Our target was the small subunit of exodeoxyribonuclease 7 from Mycobacterium avium. Its site was a mostly helical surface, with hydrophobic side chains flanked by charged ones.

The target sequence: MANNKKDEQAAAATPISRLGYEACRDELIEVVRQLEQGGLDLDASLNLWERGEQLAKRCEEHLAGARKRIEDALAAGEADDD

The starting minibinder, 74 residues long: SPEEEEIVEIVAALAAAFARRVLAELDRRGIPAPRLRRLLRGEPEAVRRGDPRRIYEEIRRELLRIREALRRAQ

Modelled complex:
Amino acid sequence: MANNKKDEQAAAATPISRLGYEACRDELIEVVRQLEQGGLDLDASLNLWERGEQLAKRCEEHLAGARKRIEDALAAGEADDD
Amino acid sequence: SPEEEEIVEIVAALAAAFARRVLAELDRRGIPAPRLRRLLRGEPEAVRRGDPRRIYEEIRRELLRIREALRRAQ
Repeated sequence: MANNKKDEQAAAATPISRLGYEACRDELIEVVRQLEQGGLDLDASLNLWERGEQLAKRCEEHLAGARKRIEDALAAGEADDD
Repeated sequence: SPEEEEIVEIVAALAAAFARRVLAELDRRGIPAPRLRRLLRGEPEAVRRGDPRRIYEEIRRELLRIREALRRAQ
């Protein structure tokens, strides 16, 4: 169990806590697609919904961290522009 | 922030998709769920108010109540 960000490997079988924002968002979209397809029993649908909630929380954590970094940079007087 | 708004919309879609599955099962069992049905149908009120986060939380709260009731029945 490592907090290293040395290599961002493919998201296959990666726990949610290690997913970056885009990977979390993409998997969240996929959970929604699977639920919308139908054909799942209620237990499978509940499991997907709970996973989707975990992914959404992770996405929100990423966005809150990015927002804080931008706010800190603006408070320091300059944001990087292109 | 456009990214925060995108996540809110995806989460609302998540809750709606799951709520639709729950409604189908309740219909099979003859259990009425008028609030879930209204929330799934009632997009015009949410669009007019412009707060999809409230729609998500209302659906989520109702799903948790229904899950608790189903758990107590069995």

All structures here were computed rather than measured, so every effect on binding is a prediction.

The binder laid helix 1 along the site, while helix 3 met the target around W49. Each round made its swaps in the running best, initially this starting design.

With E6L+R21W, in round one, the binder was predicted to grip about as tightly as the running best. Leucine gave up the salt bridge to target R25. Tryptophan kept arginine's hydrogen bond to the target's L40 backbone, added one to S45, and packed against D41, L42 and S45. Gain and loss may have cancelled.

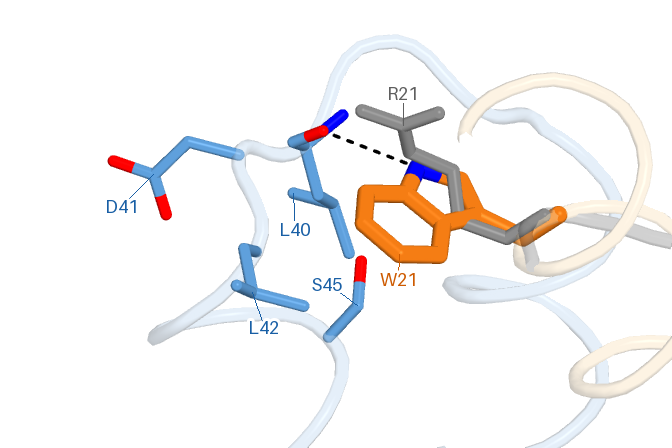
R21W is shown with the old side chain gray, the new one orange, and target L40, D41, L42 and S45 blue. The close-ups each come from a single predicted structure, whose polar contacts are dashed; the text follows the consensus of the predictions, so the two can differ.

Round two, E6W+F18W, was classed as lowering predicted affinity. Binder W6 traded the salt bridge for packing against target R25 and I29, while binder W18 met the same target residues as phenylalanine had: S45, L46 and W49. Helix 1 lost some packing near its start, perhaps because the extra bulk shifted it.

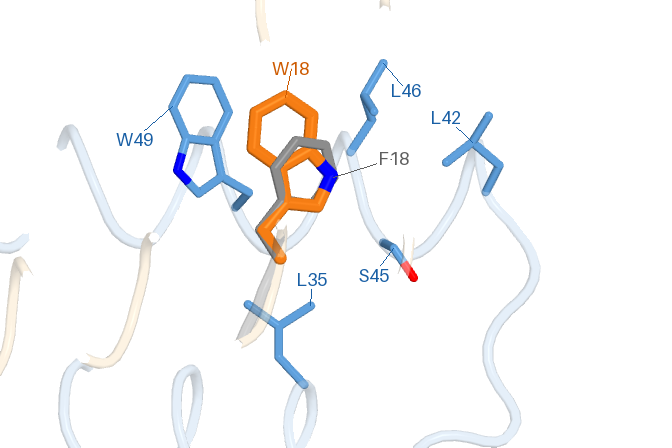
F18W is shown beside target S45, L46 and W49.

In round three, R60I left the modelled hold as it was. This helix 3 arginine had lain against target W49 and formed a salt bridge with E53, whereas isoleucine only grazed W49. Apparently the bridge was dispensable here.

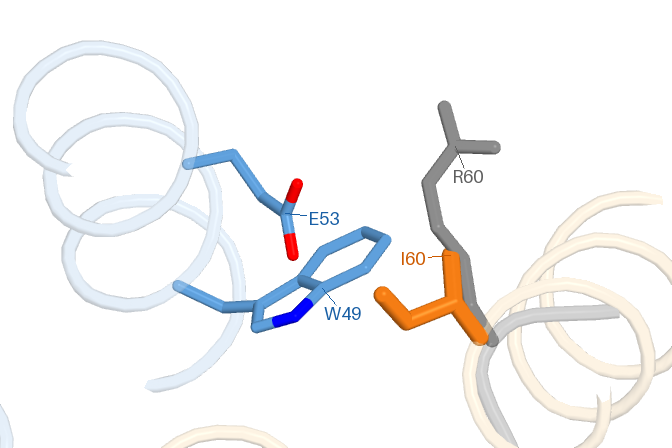
R60I is shown with target W49 and E53.

Round four set A17R+Y56H against the running best, and the prediction came back worse. Arginine exchanged alanine's packing against target L35 for a salt bridge with E36, and histidine lost tyrosine's faint touch on target E53. A new charge pair was not enough to carry the two swaps.

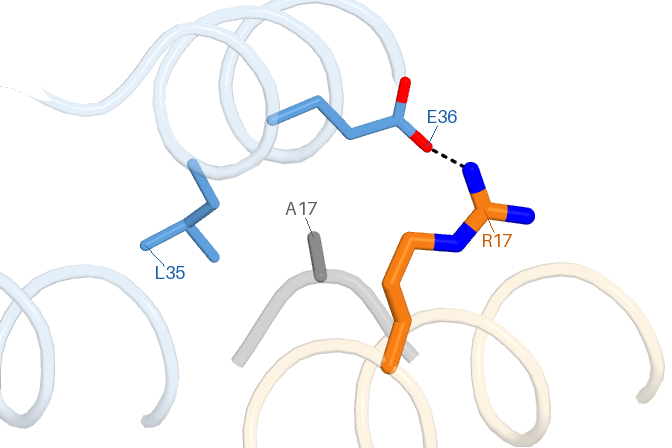
A17R is shown near target L35 and E36.

Upon E4Y+R21M, in round five, the complex was expected to form as readily as before. Tyrosine stayed against target L63 but lost the salt bridge to target R67, and methionine lost the hydrogen bond to target L40. The contacts did not explain why this cost so little.

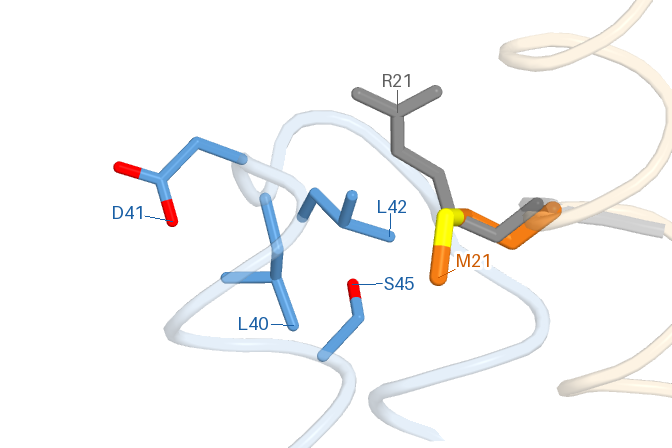
R21M is shown with target L40, D41, L42 and S45.

Once E3S+F18I was made in round six, the predicted grip tightened, and this became the running best. Serine only brushed target L63, where glutamate had packed. Isoleucine kept phenylalanine's partners and added target L35, while binder L64 settled against target W49. Broader hydrophobic packing may have helped, but neither swap was tested alone.

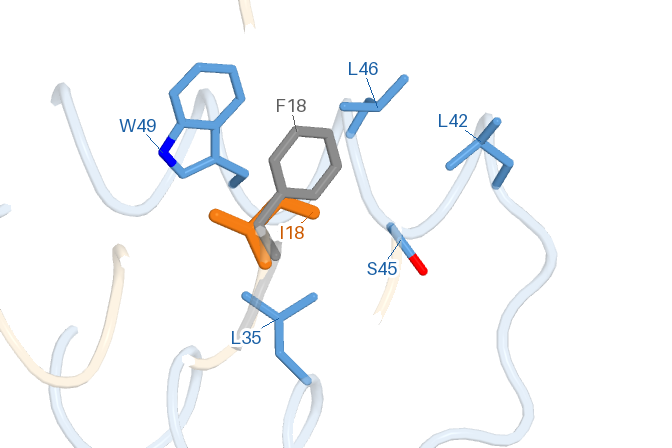
F18I is shown among target L35, S45, L46 and W49.

Round seven, L14F+A17Y, counted as sharply reducing predicted affinity. Leucine had fitted against target V32, W49 and G52, and alanine against L35. With two aromatic rings there, the binder could not be placed reliably, suggesting limited room along the middle of helix 1.

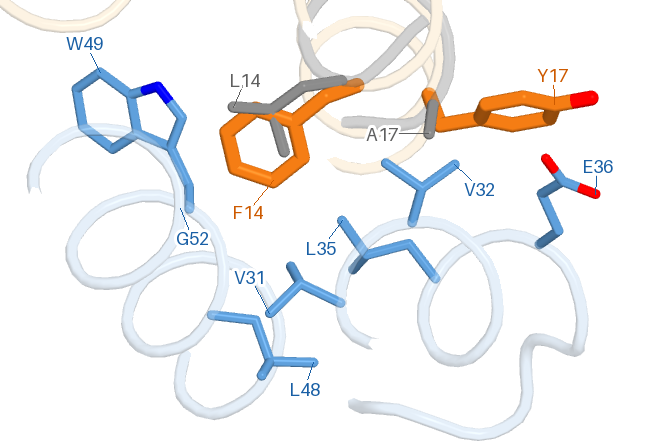
L14F+A17Y is shown with target V32, L35, W49 and G52.

In round eight, I18F+R67M left the computed hold tighter, so the running best now carried E3S+R67M. The restored phenylalanine gave up target L35 but kept S45, L46 and W49. On helix 3, methionine reached target L42 as well as L46, which arginine had already touched. A flexible, nonpolar side chain plausibly suited those leucines, though its contribution was not isolated.

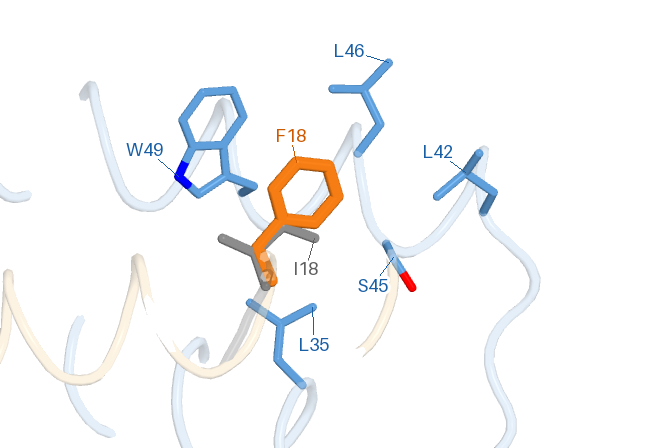
I18F is shown among target L35, S45, L46 and W49.

Round nine compared F18L with the running best and returned a worse prediction. Leucine retained target S45 and W49 but lost L46, which phenylalanine, isoleucine and tryptophan had all reached. Packing elsewhere against target L42 and W49 also thinned. Those losses seemingly outweighed a new salt bridge from binder R71 to target D43.

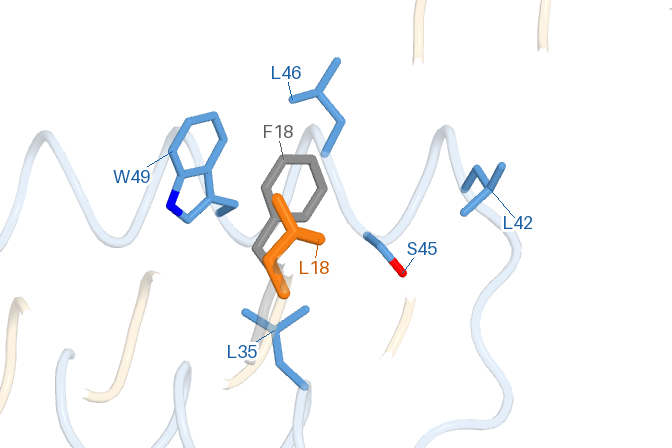
F18L is shown beside target S45, L46 and W49.

Upon I10P+E25G, in round ten, the complex was predicted to form far less readily. Proline still met isoleucine's partners, target L28 and I29, while glycine lost glutamate's contact with target L42. Proline lacks the backbone NH that a helix uses and glycine is very flexible, so either could have destabilized helix 1.

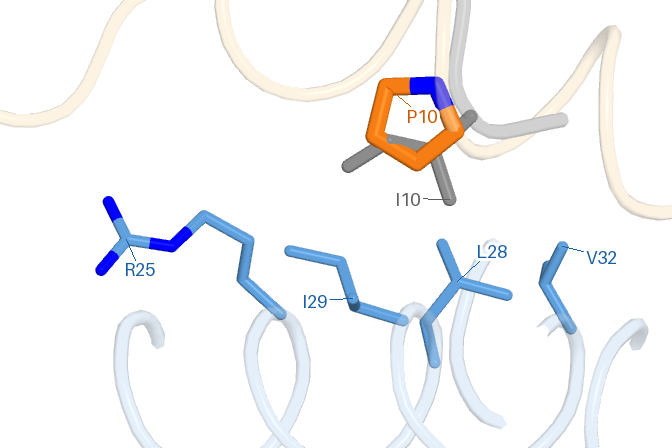
I10P is shown against target L28 and I29.

With R53L+L63P, in round eleven, the modelled grip was far looser. Leucine abandoned the salt bridge to target E60, and proline lost the packing against target W49. Proline may also have distorted helix 3, but these effects could not be separated.

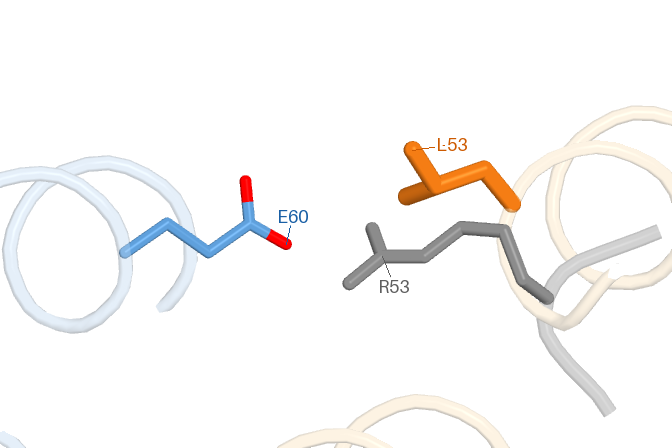
R53L is shown with target E60.

Round twelve, V11Y+L64Y, registered as weakening predicted binding. Where valine had skimmed target A56, tyrosine packed against E53 and hydrogen-bonded to it. Binder Y64 stayed on target W49, as leucine had. The contacts alone offered no reason for the decline.

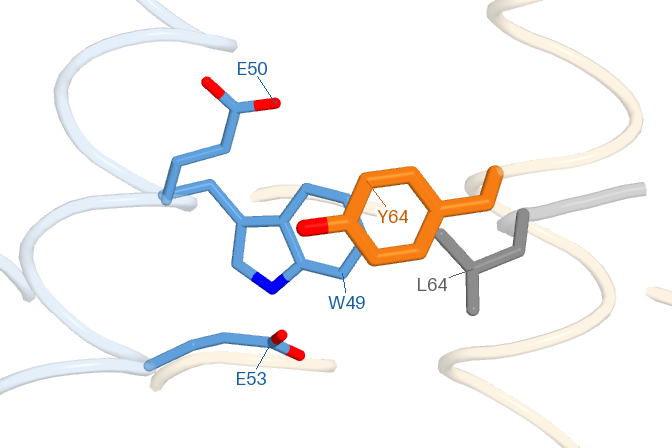
L64Y is shown near target W49, E50 and E53.

In round thirteen, A13V+V22A left the predicted hold looser. Both positions made only glancing contact before and after, the first near target V32 and the second near L42. Elsewhere, binder R21 lost its hydrogen bond to target L40, and binder I7 and L64 came away from target R25 and W49, respectively. The damage may therefore have been indirect.

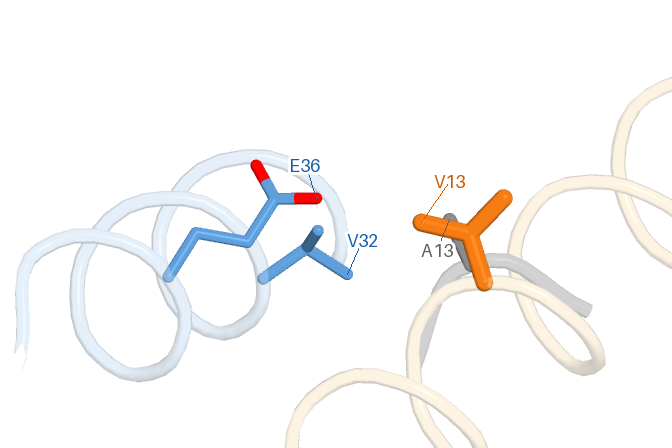
A13V is shown near target V32 and E36.

Round fourteen put L64I+M67H against the running best, and it was computed to be worse. Isoleucine scarcely reached target W49, where leucine had rested, and histidine kept target L46 but lost L42. Helix 3 probably covered this hydrophobic patch less well.

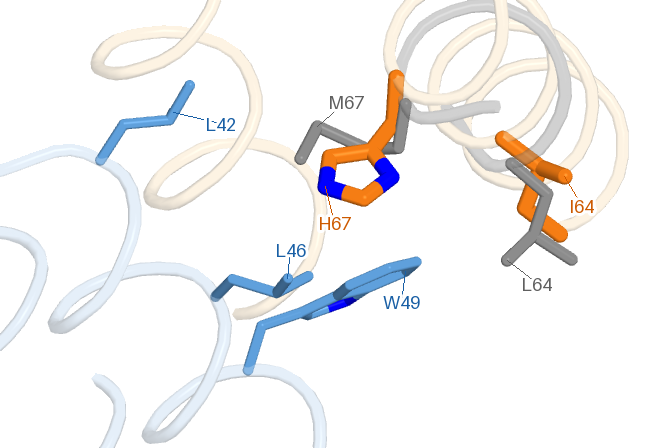
L64I+M67H is shown with target L42, L46 and W49.

Upon L14N, in round fifteen, the complex was predicted to form more readily, and the swap joined the running best. Asparagine kept target V32 and traded leucine's packing against W49 and G52 for a hydrogen bond to the W49 backbone. Binder V11, F18 and Y56 gained packing against target A56, L42 and E53, respectively. Target G52, having no side chain, may have left the nearby backbone accessible to a compact amide, letting the helices settle closer.

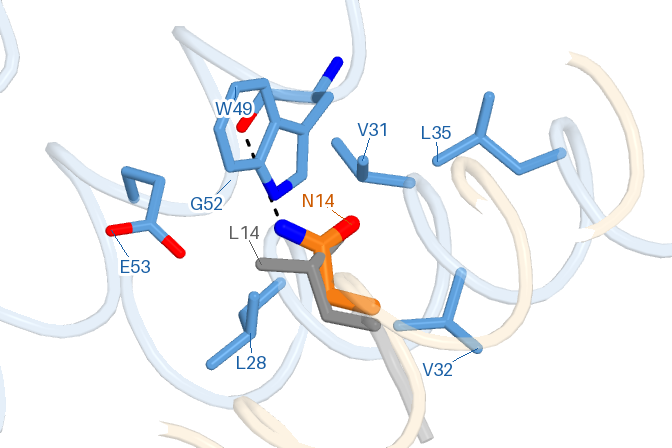
L14N is shown among target V32, W49 and G52.

Once E4Y+R60W was made in round sixteen, the expected grip was far looser. The original residues had formed salt bridges with target R67 and E53, and the variant had no dependable placement. E4Y had been tolerated in an earlier pair, as had R60I alone, so tryptophan's bulk was a suspect, though the combination or the changed background could also have been responsible.

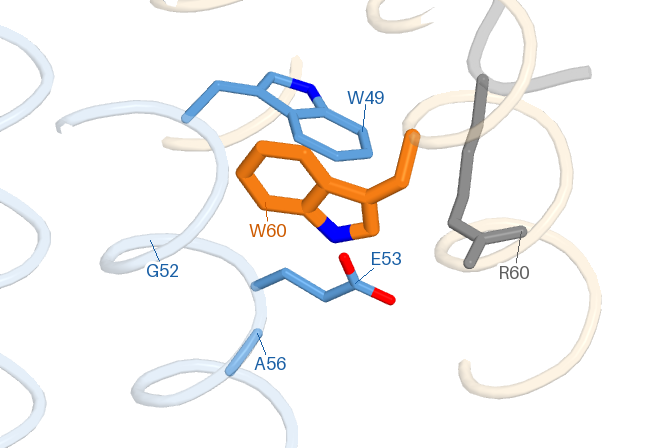
R60W is shown with target W49, G52, E53 and A56.

Round seventeen, I10W+V22M, was classed as greatly reducing predicted affinity. Isoleucine had nestled against target L28 and I29, while valine had only skirted L42. No trustworthy binding arrangement emerged. Tryptophan might have overfilled isoleucine's place, but methionine could not be cleared of blame.

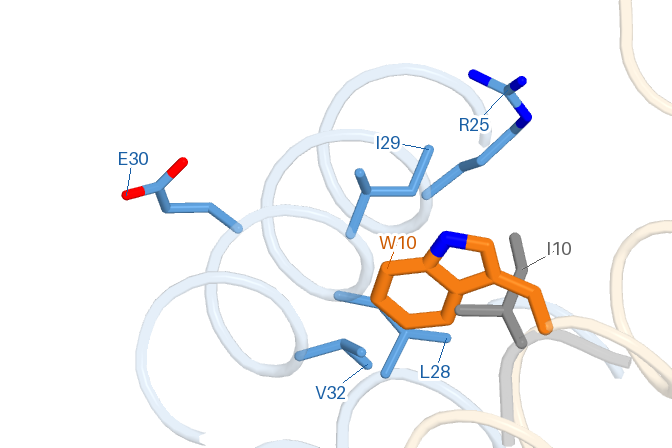
I10W, laid onto the earlier design's pose, is shown with target R25, L28, I29 and V32.

The best design overall came from round fifteen and carried E3S+L14N+R67M. Its predicted binding was far better than the start's, and its interface was modelled with confidence.

Its sequence: SPSEEEIVEIVAANAAAFARRVLAELDRRGIPAPRLRRLLRGEPEAVRRGDPRRIYEEIRRELLRIMEALRRAQ

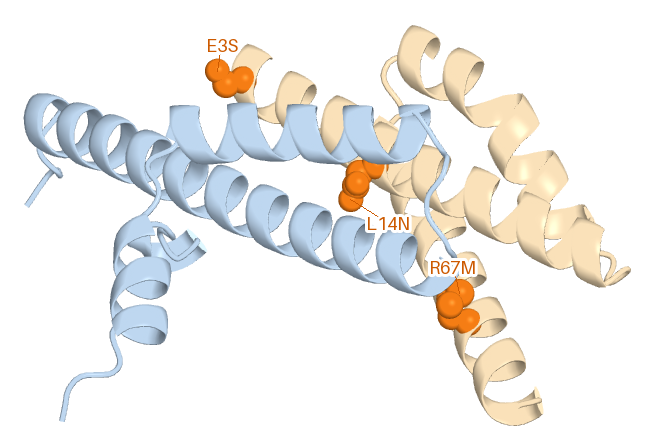
The final complex is shown with the target pale blue, the binder pale orange, and the side chains changed by E3S+L14N+R67M as orange spheres.

So what did this target want? Along binder helix 1, the predictions favored designs with aliphatic I7 and I10 against the target's Y21 to I29 stretch, and small A17 against target L35. The clearest evidence, from single swaps, favored asparagine over leucine at binder position 14, bonding to the target's W49 backbone, and phenylalanine over leucine at 18, reaching target L46.

On helix 3, the favored designs placed nonpolar L63 and L64 against target W49, and M67 across target L42 and L46. Salt bridges bordered this core, though the one from binder R60 appeared expendable. The predictions argued against proline or glycine within the helices, and against large aromatics at binder positions 10, 14, 17 and 60, with the caution that all those warnings came from paired swaps.